Student: The target is the damage-inducible protein DinB from a Flavobacteriales bacterium: MNTLPLLQGQLDAIAHGNLKIIECIPGGKLLWKPHDKSMTLGRLGQHLAELPHWIRRVLEADHYDFVRQGYKVPAPPASLQEIIDLYHAKYHDARAALAGAQGVDLDAEWQMRRNGTAFTKYPRAVALATQLSHMVHHRGQLSVYLRLLNVPIPGMYGPSADDRH

The starting minibinder is: MSEISEALLEAIEDLVDEYKDDLEKLIEELEEVLDELKEFGASEDEIEFVEDFIDVVEEFYEDNGDDDGDFDDFAFAVSMFLFRYFQ

Backbone model:
């Protein structure tokens, strides 16, 4: 099965749209949120920008241990440019990880762990595909945030209302 | 049941066993698991399961405080929660 070319093709297919919508974020509104329980606009953009890094984490080992590997909630983004730079870095790293993954067993179990104890398990291919879906999900959320802020948004799968003149 | 559900259940049972005498710490650990599931993009079912379990522990903690919990009563509450999810 040619799972790696499929995953690489899908990552590349969504990557330009991810960048386009991140670039639409109004840099002066990074602390805004639509509800007290929602992510801020800045955090949502940052979260979308960092998601490609999960591709690296899933491919480089048979697990990711949030405690032992020192996962930290990122500091709030200081600027839109910081979010854009993060996305470029993480997308290019994710592409490199996929390009180097020929020997990785994509049917093998991959685990999320907390201090040595697994709390969820996936076939590695599923863990990777989950990240592609996760990016599209948050891209959709971001388009709603931008609509609520009256920011024009680009068409993702065809013209948007903002593309009509 | 998927293996994902078994691993999460086992991890939660391990946390309960480890922190049964410190429910505030148990809640903190469960909230970390929840945040990590969300950061990865785990399924809505797994996220909701942990959210609902945190609510059970929080309600028990609010009713009984730090050191008022009879472990048998807490274990019963946990068992009733799990019964609803797996029956």
């Amino acid at each position: 099965m040619n799972t790696l070319p499929l995953l690489q093709g899908q990552l590349d297919a969504i990557a330009h749209g991810n960048l386009k919508i991140i670039e639409c974020i109004p840099g002066g509104k990074l602390l805004w949120k639509p509800h007290d329980k929602s992510m801020t606009l800045g955090r949502l953009g940052q979260h979308l920008a960092e998601l490609p890094h999960w591709i690296r984490r899933v491919l480089e080992a048979d697990h990711y241990d949030f405690v032992r590997q020192g996962y930290k909630v990122p500091a709030p983004p200081a600027s839109l440019q910081e979010i854009i730079d993060l996305y470029h870095a993480k997308y290019h790293d994710a592409r490199a990880a996929l390009a180097g993954a020929q020997g990785v067993d994509l049917d093998a179990e991959w685990q999320m762990r907390r201090n040595g104890t697994a709390f969820t398990k996936y076939p590695r291919a599923v863990a990777l595909a989950t990240q592609l879906s996760h990016m599209v999900h948050h891209r959709g959320q971001l388009s709603v945030y931008l609509r609520l802020l009256n920011v024009p948004i680009p068409g993702m799968y065809g013209p948007s209302a903002d593309d009509r003149h | 049941m998927s293996e994902i559900s078994e691993a999460l259940l086992e991890a939660i049972e391990d946390l309960v066993d480890e922190y049964k005498d410190d429910l505030e710490k148990l809640i903190e650990e469960l909230e970390e698991v929840l945040d990590e599931l969300k950061e990865f993009g785990a399924s809505e079912d797994e996220i909701e399961f942990v959210e609902d379990f945190i609510d059970v522990v929080e309600e028990f903690y609010e009713d009984n405080g730090d050191d008022d919990g009879d472990f048998d009563d807490f274990a019963f509450a946990v068992s009733m929660f799990l019964f609803r999810y797996f029956q």

Tutor: All structures and binding effects here are predictions, not measurements.

Student: Binder Glu36 touches target Phe66 and Phe119 and forms a salt bridge with Arg114, while binder Gly41 grazes target Thr130 and His134. Would E36T/G41K bind better or worse than the start?

Tutor: Far worse, by prediction, with no reliable placement on the target. Losing the acid or crowding the loop with lysine could be responsible. The start remains the running best.

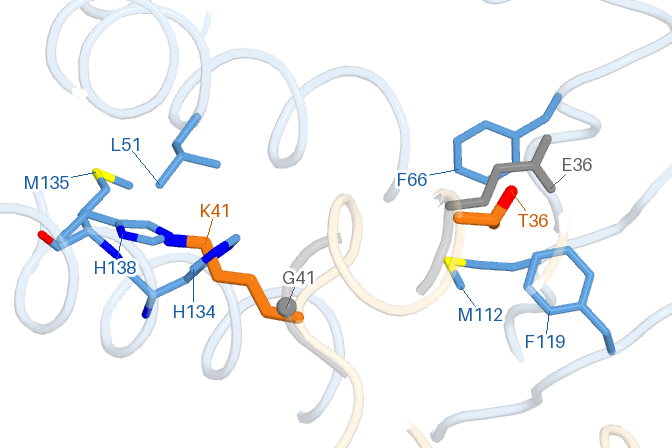
E36T/G41K is overlaid on the earlier pose, with old side chains gray, new ones orange, and target residues, including Phe66, Phe119 and His134, blue. These views use one predicted model apiece and draw its polar contacts as dashes; the description keeps to bonds found in a majority of the models.

Student: I4V/E36D/D66N shortens that acid and changes binder Ile4 and Asp66, which lack steady target contacts. Is binding preserved?

Tutor: Yes, predicted binding is essentially preserved. Binder Asp36 keeps the same partners, so a shorter acid apparently suffices. Neutral changes like these are not carried forward.

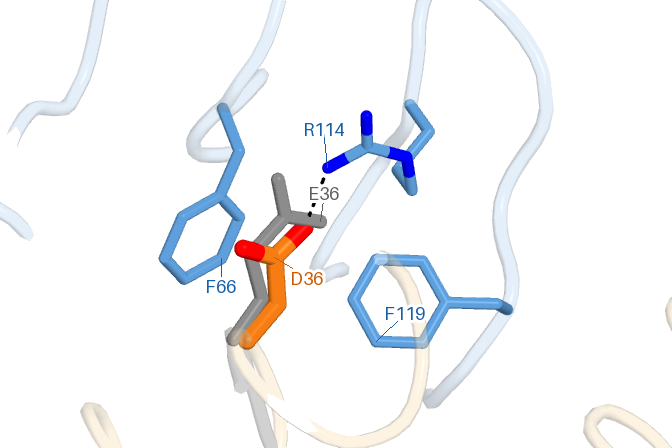
E36D is shown with target Phe66, Arg114 and Phe119.

Student: Binder Ala11 rests against target Phe119, and binder Gly41 lies near target His134. Does A11L/G41A raise, lower or preserve binding?

Tutor: It preserves it in the model. Binder Leu11 meets target Phe119, and binder Ala41 meets target His134. Contacts gained and lost elsewhere may cancel out.

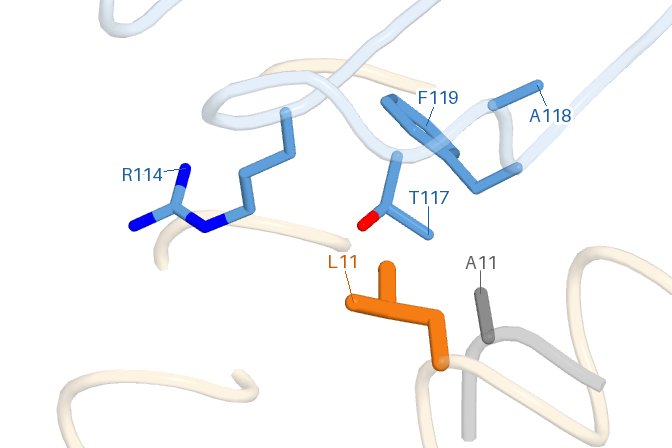
A11L is shown with target Arg114, Thr117 and Phe119.

Student: Binder Glu39 pairs with target Arg43, hydrogen-bonds to Trp54 and Tyr71, and sits near the like-charged Glu50. Binder Glu46 hydrogen-bonds to target Thr120. Should A11Q/E39L/E46L be avoided?

Tutor: Not necessarily; it's predicted to be neutral. Binder Gln11 touches target Thr117 and Phe119, while binder Leu46 makes little contact. Binder Leu39 still touches target Tyr71 and keeps the backbone bond to Trp54. Shedding a repulsion may offset losing the salt bridge.

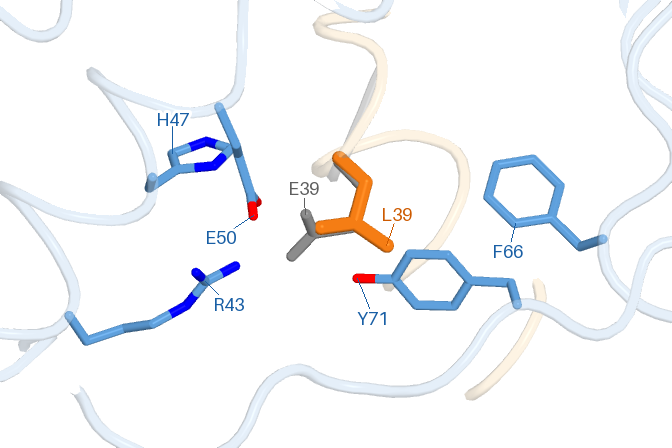
E39L is shown with target Arg43, Glu50 and Tyr71.

Student: Binder Glu29 and Glu36 both form salt bridges with target Arg114. What does E29D/E36A do to affinity?

Tutor: It lowers predicted affinity. Binder Asp29 keeps its bridge and Glu32 gains one, but Ala36 touches only target Phe66 and Phe119. Losing the polar link from position 36 is a plausible cause.

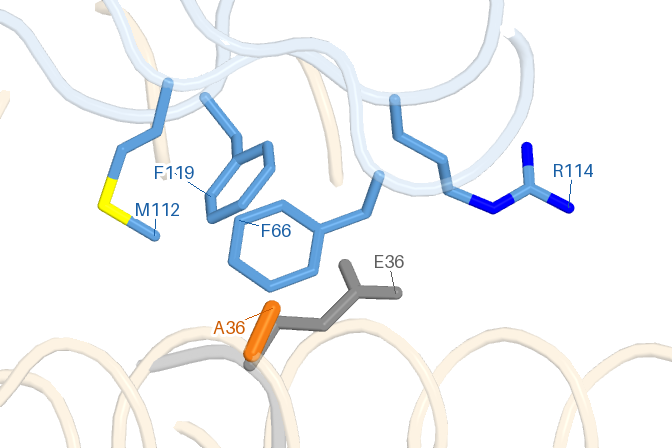
E36A is shown with target Phe66, Arg114 and Phe119.

Student: I4V/E46S changes the binder's noncontacting Ile4 and its Glu46, which bonds to target Thr120. Would it bind better or worse than the running best?

Tutor: Neither; it's computed to be about the same. Neither new residue holds a target contact, suggesting that this hydrogen bond is dispensable.

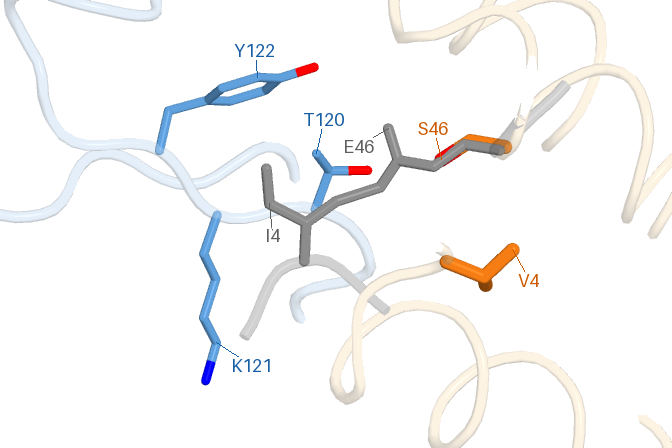
I4V/E46S is shown with target Thr120, Lys121 and Tyr122.

Student: Binder Leu37, like Glu36, touches target Phe119, and binder Ala42 brushes target Tyr122. Is binding preserved in E36S/L37M/A42M?

Tutor: No, predicted binding is reduced. Binder Ser36 hydrogen-bonds to target Arg114. Both methionines meet target Phe119, with binder Met42 also reaching target Thr120. The lost charge or the bulkier loop might explain the drop.

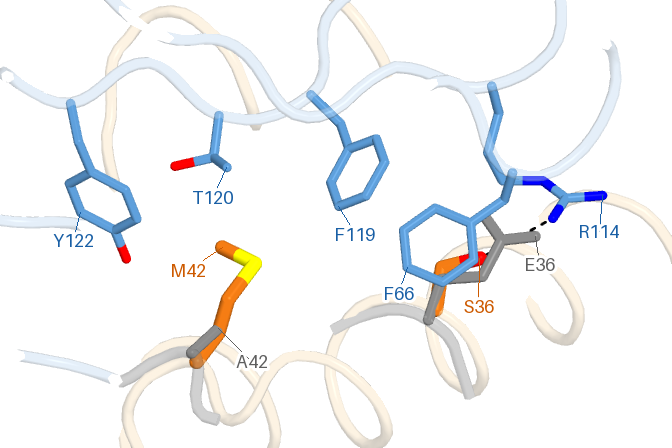
E36S/A42M is shown with target Arg114, Phe119 and Thr120.

Student: Binder Phe40 nestles among target Trp54, Trp110, Met112, Tyr122, Ala127, Thr130 and Gln131, its backbone hydrogen-bonding to Gln131 and His134. E29R/L37I/F40Y changes it along with partners of target Arg114 and Phe119. Does that raise, lower or preserve binding?

Tutor: It sharply lowers predicted binding, leaving no dependable pose. Tyrosine's hydroxyl may not suit the largely nonpolar pocket, and binder Arg29 may repel target Arg114.

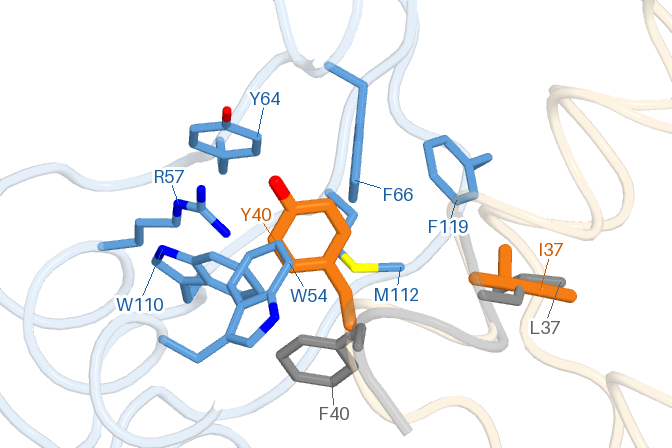
L37I/F40Y is overlaid on the earlier pose beside target Trp54, Trp110, Met112 and Phe119.

Student: Binder Ala7 touches target Lys121, while binder Val33 and Glu36 touch target Phe119. Should A7T/V33L/E36D be avoided?

Tutor: No, it boosts predicted binding and becomes the running best. Binder Thr7 lies along the target strand from Ala118 to Lys121. Binder Leu33 reaches target Arg114 and Phe119, and binder Asp36 and Glu32 both pair with that arginine. Fuller packing probably helps, though no change is tested alone.

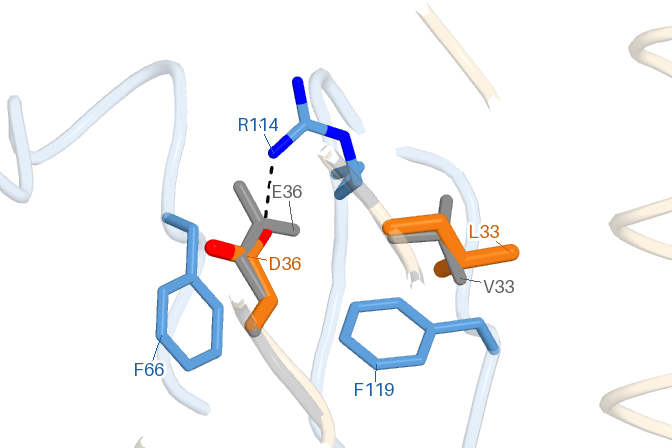
V33L/E36D is shown with target Phe66, Arg114 and Phe119.

Student: Binder Lys38 skims target His47 and His134. K38R/E39D/F40L alters it, the acid facing target Arg43, and the pocket residue. What happens to affinity?

Tutor: Predicted affinity falls steeply, and the binder's placement is uncertain. Leucine may underfill the pocket, and the shorter acid may miss its partners.

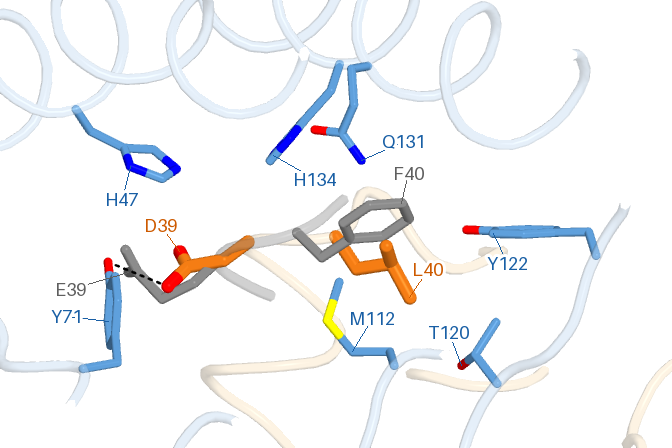
E39D/F40L is shown with target Tyr71, Met112, Tyr122 and Gln131.

Student: Binder Asp36 pairs with target Arg114, binder Leu37 touches target Phe119, and binder Arg84 has no lasting target contact. Would D36S/L37M/R84D bind better or worse than the running best?

Tutor: Neither; the prediction is about the same. Binder Ser36 hydrogen-bonds to target Arg114, and binder Met37 stays against target Phe119. Charge at 36 thus seems optional here. The earlier drop with serine may reflect A42M or the different surrounding residues.

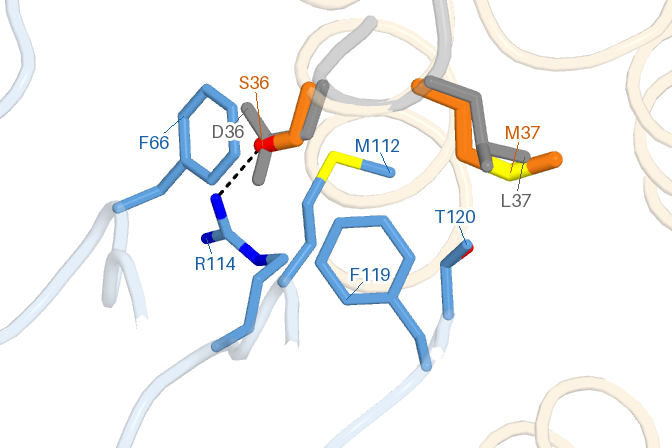
D36S/L37M is shown with target Phe66, Arg114 and Phe119.

Student: Binder Asp14 just reaches target Thr117, binder Leu33 touches target Arg114 and Phe119, and binder Phe40 fills the pocket. Does D14L/L33D/F40Q raise, lower or preserve binding?

Tutor: It greatly lowers modelled binding, and no trustworthy complex emerges. Burying polar groups at two hydrophobic contacts is probably costly, since they must give up water.

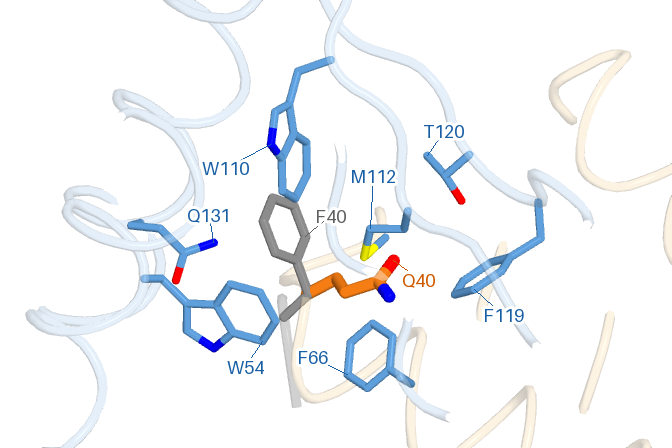
F40Q is overlaid on the earlier pose beside target Trp54, Trp110 and Met112.

Student: Binder Ala11, Leu33 and Leu37 all lean on target Phe119. Should A11G/L33P/L37T be avoided?

Tutor: Yes, expected binding drops severely, with no clear pose. Proline and glycine tend to destabilize helices, and all three changes could thin the packing around that ring.

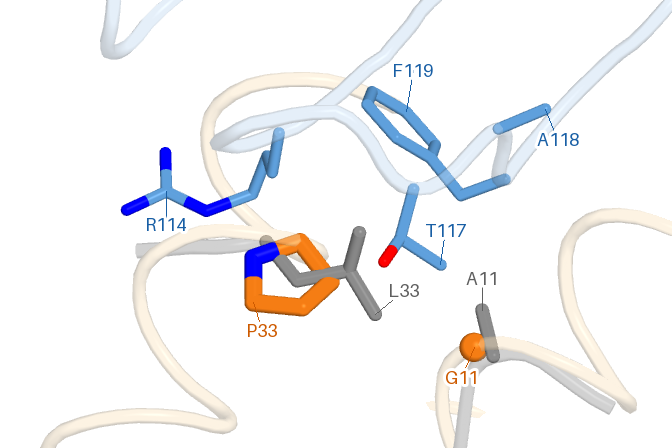
A11G/L33P is overlaid on the earlier pose beside target Arg114, Thr117 and Phe119.

Student: Binder Glu32 pairs with target Arg114, and binder Glu46 now only grazes target Thr120 and Tyr122. What does E32Q/F40L/E46Q, which also changes the pocket residue, do to affinity?

Tutor: It lowers computed affinity drastically, and the contacts can't be read reliably. Both candidates containing F40L fare badly, which points toward the missing ring, although losing a salt bridge may contribute.

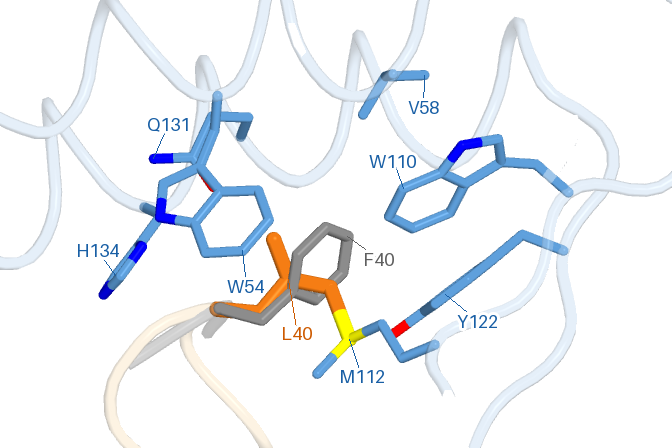
F40L is shown with target Trp54, Trp110, Met112 and Tyr122.

Student: A11F/L37M replaces two binder residues touching target Phe119. Would it bind better or worse than the running best?

Tutor: Better, by prediction, so both changes are kept. Binder Phe11 spans target Arg114, Thr117 and Phe119. Binder Met37 retains contact with target Phe119, while binder Asp36 loses it. The new ring's broader coverage is the likelier cause, since earlier candidates with L37M show no gain, but A11F is not isolated.

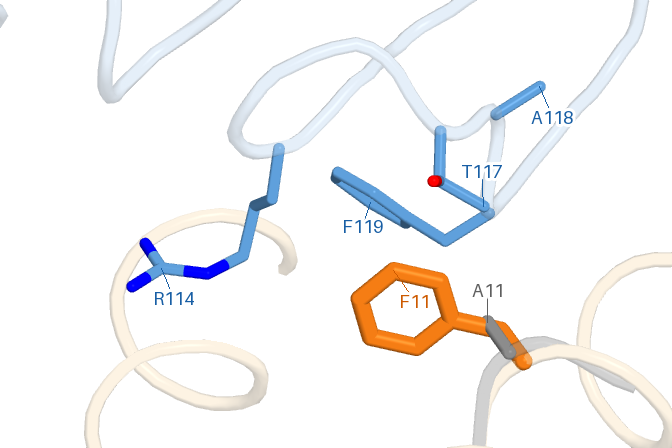
A11F is shown with target Arg114, Thr117 and Phe119.

Student: Binder Asp36 contacts target Phe66 and Arg114, binder Glu39 contacts target Arg43, Trp54, Tyr71 and Val73, and binder Phe40 occupies the pocket. Is binding preserved in D36E/E39I/F40Q?

Tutor: No, predicted binding is much reduced. Binder Glu36 keeps the salt bridge, and Ile39 lies against target Trp54, Phe66 and Tyr71. Binder Gln40 touches target Met112 and hydrogen-bonds to Tyr122 and, through the backbone, Gln131, but loses both tryptophans. Those bonds probably cannot replace aromatic packing.

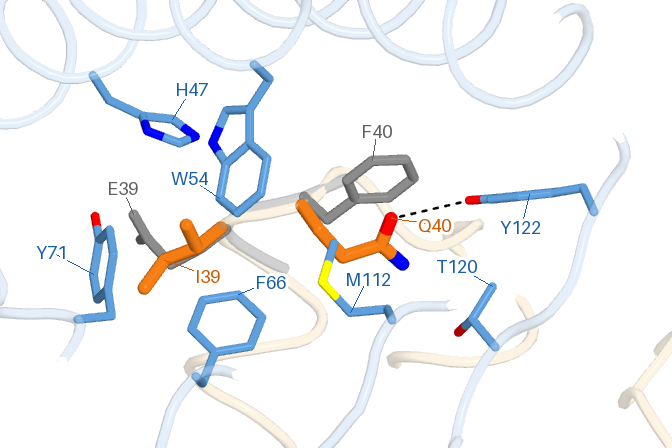
E39I/F40Q is shown with target Trp54, Tyr71, Met112 and Tyr122.

Student: Which design is best overall?

Tutor: The one carrying A7T/A11F/V33L/E36D/L37M, predicted to bind far better than the start, with a confidently modelled interface: MSEISETLLEFIEDLVDEYKDDLEKLIEELEELLDDMKEFGASEDEIEFVEDFIDVVEEFYEDNGDDDGDFDDFAFAVSMFLFRYFQ

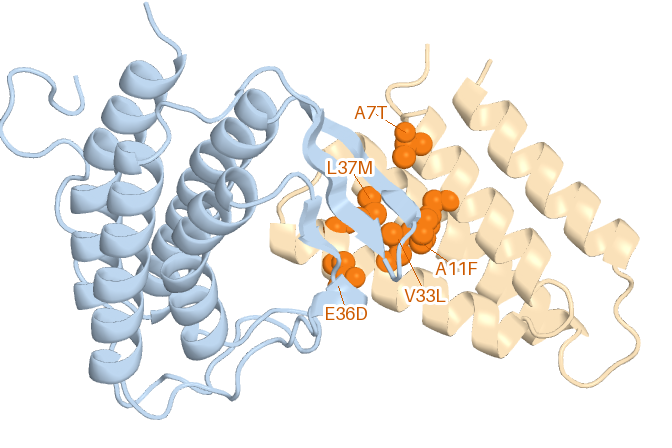
The final complex shows the target in pale blue and the binder in pale orange, with side chains that differ from the start as orange spheres.

Student: What does this target want from a binder?

Tutor: The predictions favor keeping binder Phe40 in the pocket lined by target Trp54, Trp110, Met112 and Tyr122. Every candidate with tyrosine, leucine or glutamine there fares far worse, though each carries other changes too.

They also favor fuller packing around target Phe119 and its strand: threonine at binder position 7, an aromatic ring at 11, and sizeable hydrophobic side chains at 33 and 37. Acids at binder positions 29, 32 and 36 complement target Arg114, although a hydrogen-bonding serine can serve at 36 in some settings. Binder Glu39 sits in the interface, but its charge appears dispensable, and position 46 is tolerant.

The predictions argue against combinations that put proline or charge at binder position 33, reverse the charge at 29, remove the polar link at 36, or add long side chains at loop positions 41 and 42.